# Fitting a Helical Minibinder to a Glutaredoxin Family Protein

The target was a glutaredoxin family protein: MPNITLTLIGKPSCHLCDDARLVVNDVVAQLHSADSPAIDPGVSRLIVRELSIETDRALFDEYWEQIPVLLINGKVHNFWRIDPVRLTNSLKELL

The starting design was a minibinder of 63 residues: SDEIKEAIKEIIRNAPDPDEAWYQIASLIFDAARAGEIDREELRRFYRVFHNDSIDELKELLQ

Here is the predicted structure of the unmutated complex.
């Protein structure tokens, strides 16, 4: 089964980035729970990674006005305010 | 840009609460940015609004 990679692009000292991280982690945890049979707890299909515009000039040039921006498998899902319901629904469509 | 501002005003009028309004406004701006319908200076202004949680700055932008 192919992995689903969530990439959160942000920066340190950014309260919306902190809030977005919490939303993403909560959604992933809910999808990994025993209450979600779509994901096998022993196999991680949801990979979360975080990148910073402060360490990558290309990311800064492309995304600085959009942080926090969330990509799902390389495609921008949303930015600034990450709606947990929209994110959950989008991930379920891929599972 | 005047079309985007009117759409934002409509969201504010119709949203059931402030959090839903902010989600819908962010989604609208995201769609506009993908379509090339919002320039970077305007995007910077909305960026500050969202990061400051500032209704007053939002009202200023919508004028």
């Amino acid at each position: 089964m192919p992995n689903i990679t969530l990439t959160l692009i942000g920066k340190p000292s950014c309260h919306l980035c902190d809030d977005a991280r919490l939303v993403v982690n909560d959604v992933v945890a809910q999808l990994h729970s025993a209450d979600s049979p779509a994901i096998d707890p022993g196999v991680s299909r949801l990979i979360v990674r975080e990148l910073s515009i402060e360490t990558d000039r290309a990311l800064f040039d492309e995304y600085w006005e959009q942080i926090p921006v969330l990509l799902i498998n390389g495609k921008v899902h949303n930015f600034w305010r990450i709606d947990p319901v929209r994110l959950t629904n989008s991930l379920k469509e891929l599972l | 840009s005047d079309e985007i501002k009117e759409a934002i005003k409509e969201i504010i009028r119709n949203a059931p609460d402030p959090d839903e309004a902010w989600y819908q406004i962010a989604s609208l701006i995201f769609d506009a940015a993908r379509a090339g319908e919002i320039d970077r200076e305007e995007l910077r202004r909305f960026y500050r609004v969202f990061h400051n949680d500032s209704i007053d700055e939002l009202k200023e932008l919508l004028q």

The site centered on target F79, W80 and R81, where a strand ran into a loop. Binder helix 2 lay along the target from V76 to R86, while helix 3 met W80 and reached target E65, I67 and L16. All structures and binding outcomes here came from prediction, and none was measured. Each trial altered the working design, the best found up to that point.

## The aromatic center

In trial 1, binder F30->W was predicted to weaken binding greatly. The phenylalanine, on helix 2, had rested against target V76, H77 and F79. With tryptophan the binder could not be placed reliably, suggesting that the larger ring fitted this strand surface poorly.

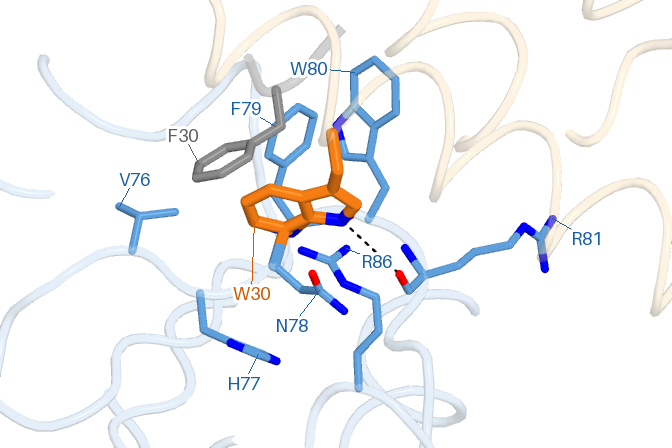
Binder F30->W, with the old side chain gray, the new one orange, and target residues including V76, H77 and F79 blue. The close-ups each come from a single predicted structure, whose polar contacts are dashed; the discussion ignores those that don't recur across predictions.

Trial 2, binder F50->W, was far inferior by the score. From helix 3, F50 had lain against target W80 and R81, both of which offer flat faces to an aromatic ring. The variant gave no dependable complex, so aromatic character alone was apparently insufficient.

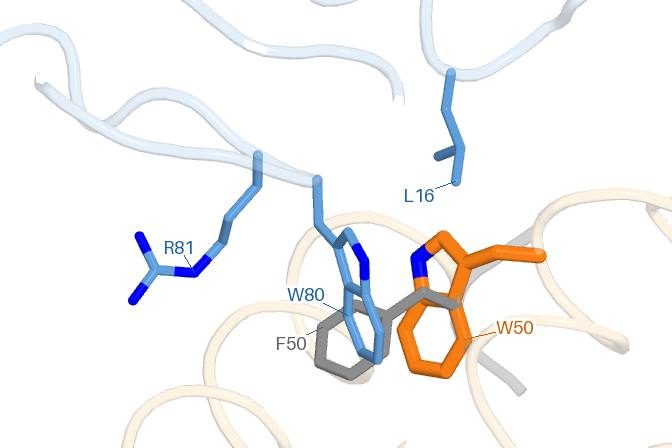
Binder F50->W beside target L16, W80 and R81.

## The flanks of target W80 and R81

Trial 3 combined R40->E and L43->K on binder helix 3 and left predicted binding essentially unchanged. A salt bridge to target E65 became a meeting of like charges, and K43 kept the leucine's contact with target W80 but lost F79. Binder S27 gained packing against target R86. The contacts did not explain why the losses cost so little, and neither change was kept.

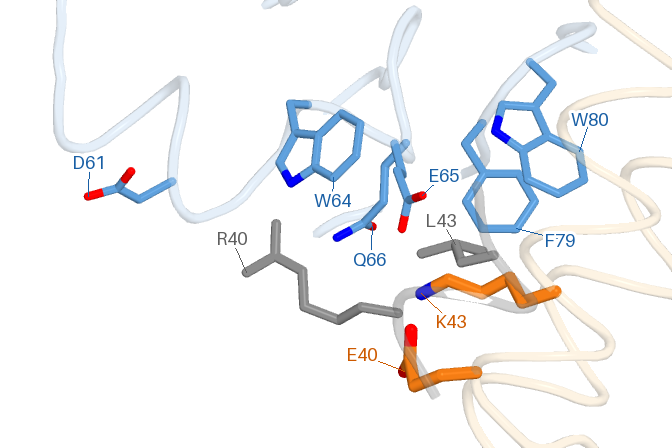
Binder R40->E and L43->K near target E65, F79 and W80.

With A26->M and H51->V, the binder of trial 4 was predicted to bind much more weakly. On helix 2, the small A26 had sat against target R81. On helix 3, H51 had touched target L16 and hydrogen-bonded to the backbone of I67. No trustworthy arrangement emerged; crowding by methionine or valine's inability to make that bond could have been responsible.

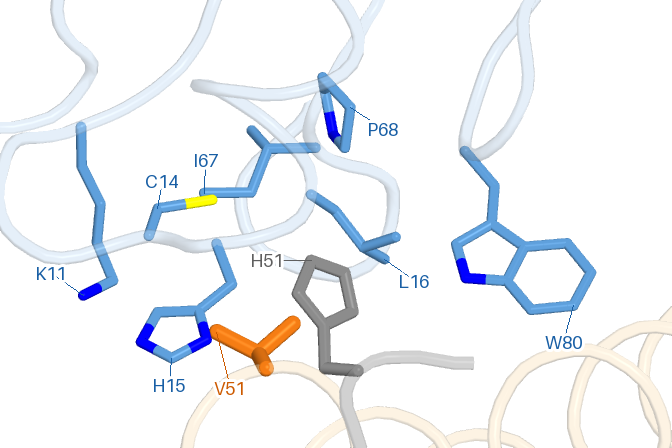
Binder H51->V near target L16, I67 and P68.

In trial 5, D53->E in a binder loop made no appreciable difference to the score. Aspartate had only grazed target H15 and R81, whereas the longer glutamate hydrogen-bonded to the first and formed a salt bridge with the second. Binder R34 also bonded to the backbone of target V76. Competition from water may have offset these polar gains, and D53 stayed.

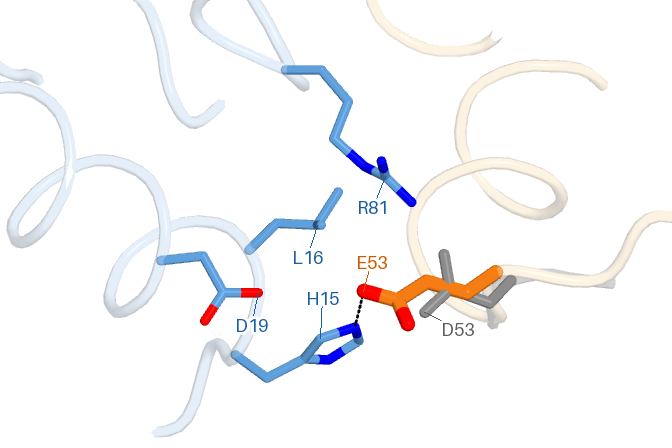
Binder D53->E with target H15 and R81.

Trial 6 paired I29->V with F30->L on binder helix 2, and predicted binding weakened sharply. I29 had covered target F79 and W80, beside the strand patch under binder F30. The variant's placement was uncertain. Both replacements were smaller and may have left the hydrophobic surface underfilled, although their effects could not be separated.

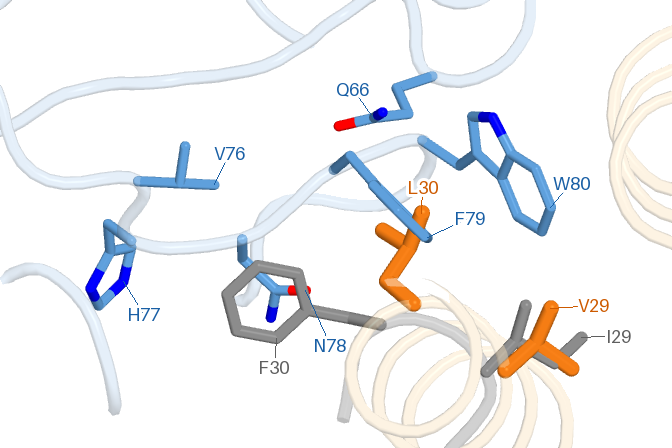
Binder I29->V and F30->L, laid onto the earlier design's pose, near target V76, F79 and W80.

Binder F50->K and D53->S, in trial 7, proved far inferior by the score. Lysine removed the ring beside target W80 and R81 and put a positive charge near that arginine, while serine removed a nearby negative one. No reliable complex was obtained, so lost packing and repulsion were only plausible causes.

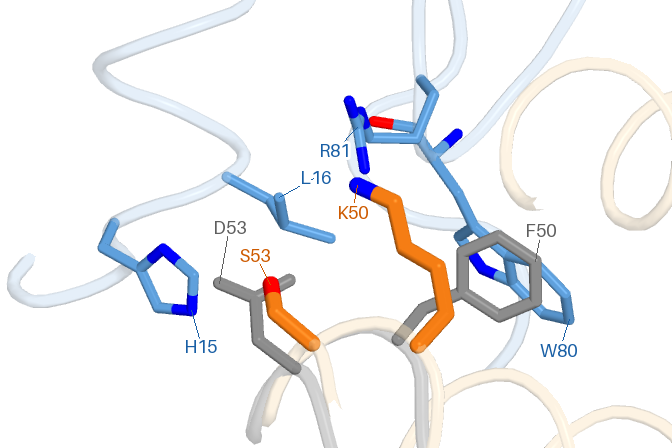
Binder F50->K and D53->S, superimposed on the earlier design's pose, near target H15, W80 and R81.

## Helix 2 along the target strand and loop

In trial 8, binder S27->N was predicted to strengthen binding greatly. Serine had hydrogen-bonded to target R86. Asparagine bonded to target N78 and D83 while nestling against D83 and R86. Its amide can both donate and accept hydrogen bonds, which probably suited this polar cluster. The variant became the working design.

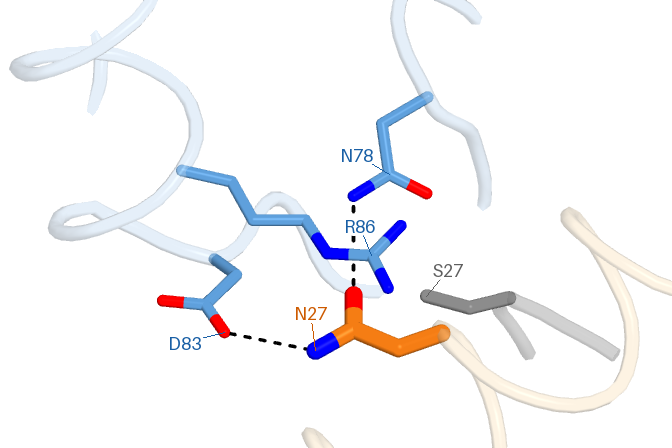
Binder S27->N among target N78, D83 and R86.

Trial 9 introduced binder D19->E and N27->Q, giving much weaker predicted binding. E19 turned a marginal contact with target R81 into a salt bridge. Q27 kept the bond to target N78 but lost D83 and R86. Binder Y23 also left target I82 and binder D31 lost its salt bridge to R86, though binder R40 gained a bond to the target D61 backbone. Glutamine may have been too long for the cluster, but it was not tested alone.

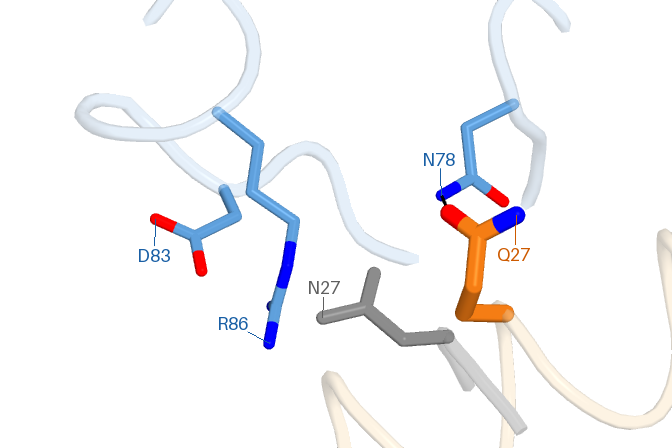
Binder N27->Q among target N78, D83 and R86.

The binder carrying A26->S, in trial 10, was predicted to bind more tightly. In the working design, alanine had merely brushed target N78, F79 and R81. Serine settled against R81 and hydrogen-bonded to the backbone of F79 and R81, apparently satisfying main-chain groups with little added bulk. S26 was carried forward.

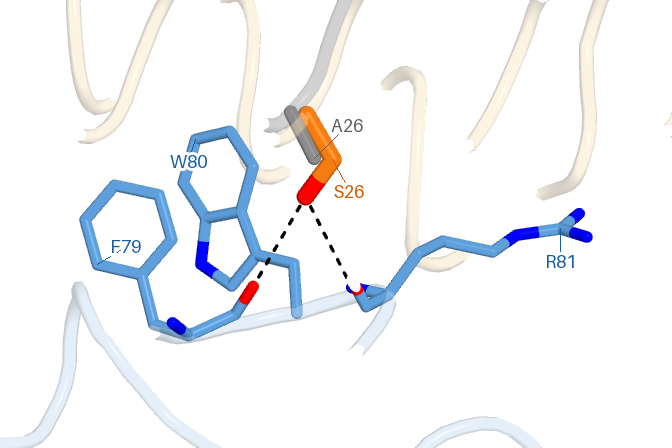
Binder A26->S against target F79, W80 and R81.

Trial 11, binder Y23->I with F46->Y, was superior by the score. Y23 had spread across target R81, I82, D83 and P84, whereas isoleucine touched only D83. Position 46, on helix 3, met target W80 with either ring, and binder R40 lost its packing against target E65. The reduced contact did not explain the gain, and neither change could be credited alone. Both entered the working design.

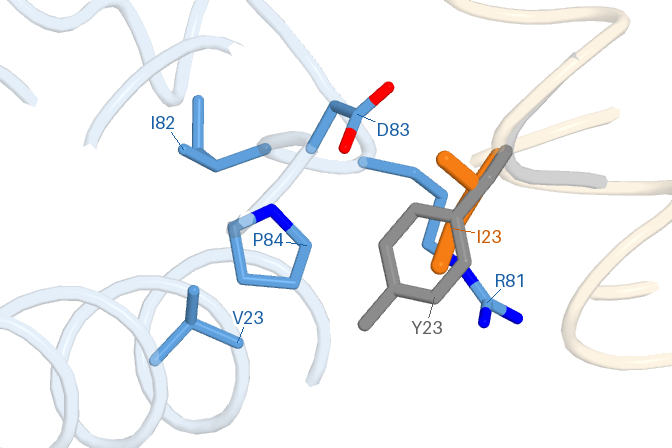
Binder Y23->I near target R81, I82, D83 and P84.

Predicted binding weakened markedly with binder F30->S in trial 12. The ring had spanned target V76 through F79; serine touched only N78 and bonded to the F79 backbone. Binder S26 lost its own bond to that backbone, and binder N27 and I29 lost packing against target D83 and F79, respectively. Binder R34 also approached the like-charged target R86. New contacts, including binder A33 with target F79, evidently could not replace the ring.

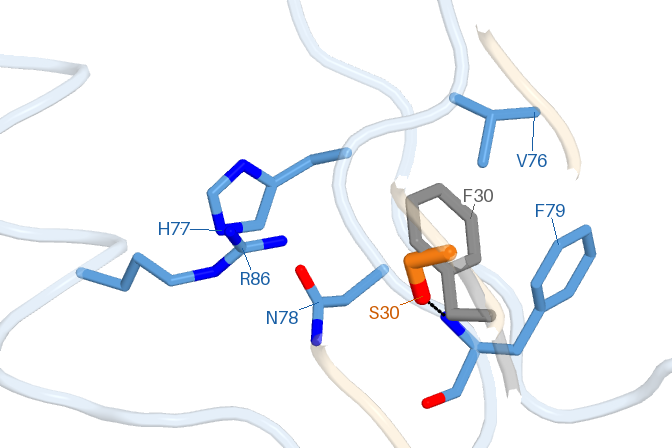
Binder F30->S over target V76, H77, N78 and F79.

## The periphery

Trial 13 made binder E41->R on helix 3 and I55->M on helix 4, a pair predicted to strengthen binding. Neither position touched the target consistently before or after, so the contacts offered no explanation. An effect on the binder's own fold or overall charge was possible. Both changes were kept.

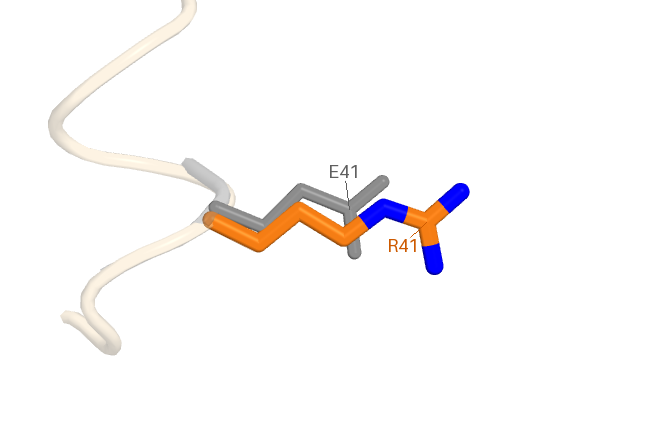
Binder E41->R, with no target residue near enough to be drawn.

In trial 14, binder D19->E with H51->I was inferior by the score. Position 19 lost its faint contact with target R81. Isoleucine still touched target L16 but gave up histidine's packing and backbone hydrogen bond at I67. Binder Y47 took over bonding to that backbone while losing target W64. The pattern suggested a use for a polar ring at position 51, without isolating it.

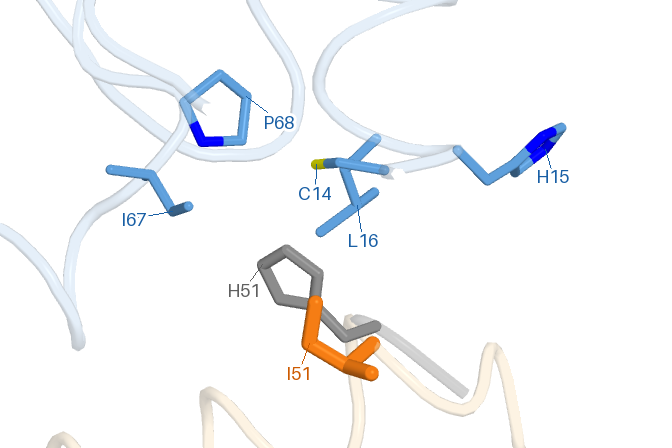
Binder H51->I near target L16 and I67.

## Around target F79 and R81

Binder F50->H, in trial 15, was predicted to weaken binding severely. Histidine kept contact with target W80, but packing against R81 gave way to a backbone hydrogen bond. Binder Y47 and H51 also lost packing against target W64 and I67, respectively. The smaller, more polar ring may have seated helix 3 less well.

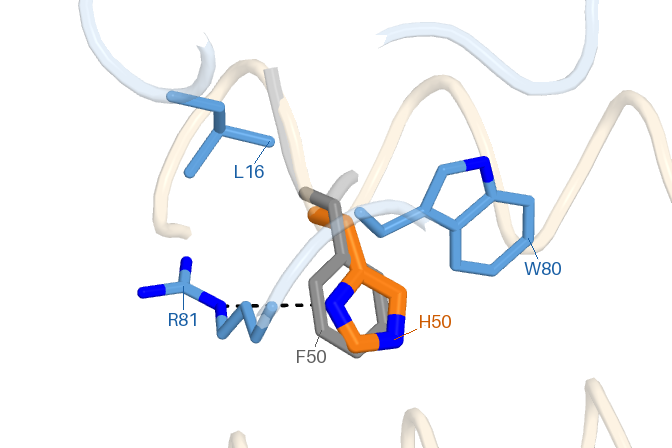
Binder F50->H beside target L16, W80 and R81.

Trial 16 tested binder F30->L alone, and it was far inferior by the score. Leucine reached target V76, N78 and F79 but missed H77. Binder S26 lost its bond to target F79 and shifted its packing from R81 to W80, while binder N27 lost packing against target D83. A new salt bridge from binder D19 to target R81 did not compensate. The flat phenyl ring seemed both to cover the strand and to position its neighbors.

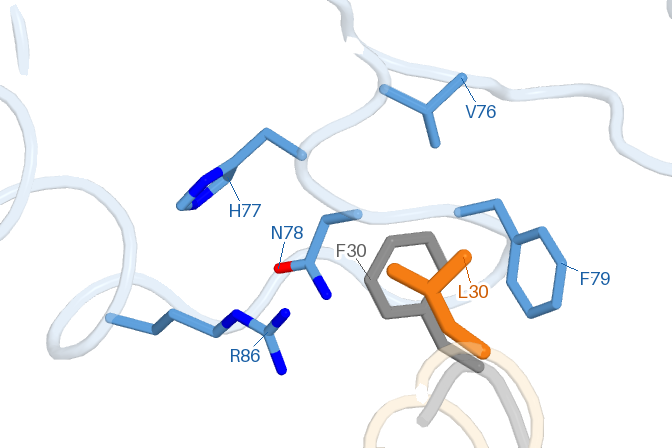
Binder F30->L over target V76, H77, N78 and F79.

Trial 17 repeated binder D53->E, and predicted binding stayed about level. Aspartate by now formed a salt bridge with target R81, which glutamate simply preserved. Binder D19 gained a bridge to the same arginine, while binder Y47 lost target W64. The change was not adopted.

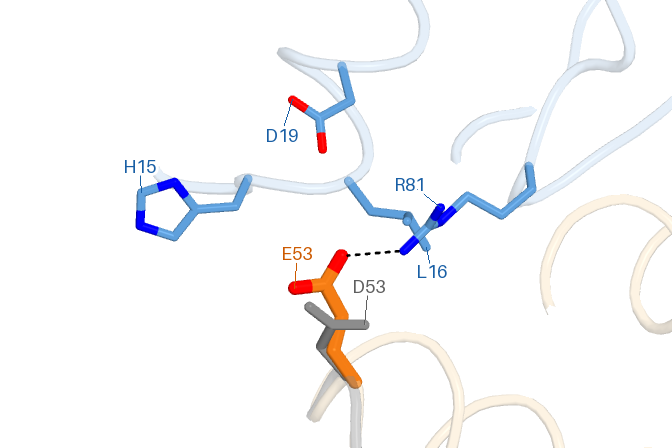
Binder D53->E near target H15, L16 and R81.

## The whole interface

The best design was the working design from trial 13: SDEIKEAIKEIIRNAPDPDEAWIQISNLIFDAARAGEIDRRELRRYYRVFHNDSMDELKELLQ

It carried Y23->I, A26->S, S27->N, E41->R, F46->Y and I55->M. Its interface was modelled with confidence, and it was predicted to bind far more tightly than the starting design.

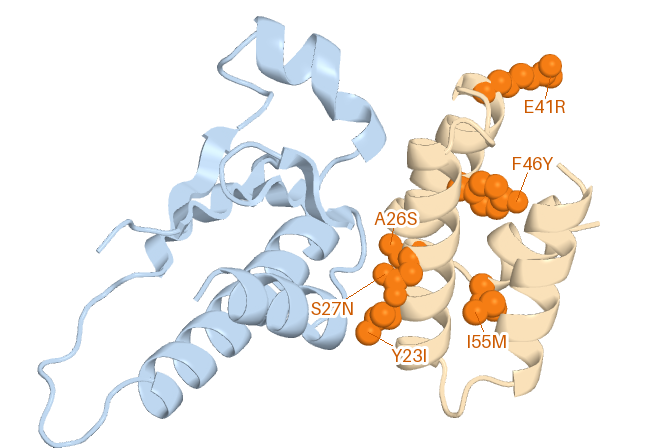
The final complex, with the target pale blue, the binder pale orange, and side chains that differ from the start as orange spheres.

The predictions favored phenylalanine at binder position 30, over the target's V76 to F79 strand, and at 50, against target W80 and R81. Binder I29, L43, Y46 and Y47 completed the hydrophobic surround of W80. Beside this core, the favored side chains were short and polar: serine at 26 for the target backbone, and asparagine at 27 for target N78, D83 and R86. Histidine at 51 appeared worth keeping for its bond to target I67, though it was replaced only in paired changes.

Salt bridges at the edges were a poor guide, since designs gained or lost them without a matching shift in predicted binding. The predictions argued tentatively against longer side chains at binder positions 26 and 27, and most firmly against replacing F30 or F50, where every larger, smaller or more polar substitute tried belonged to a far inferior design.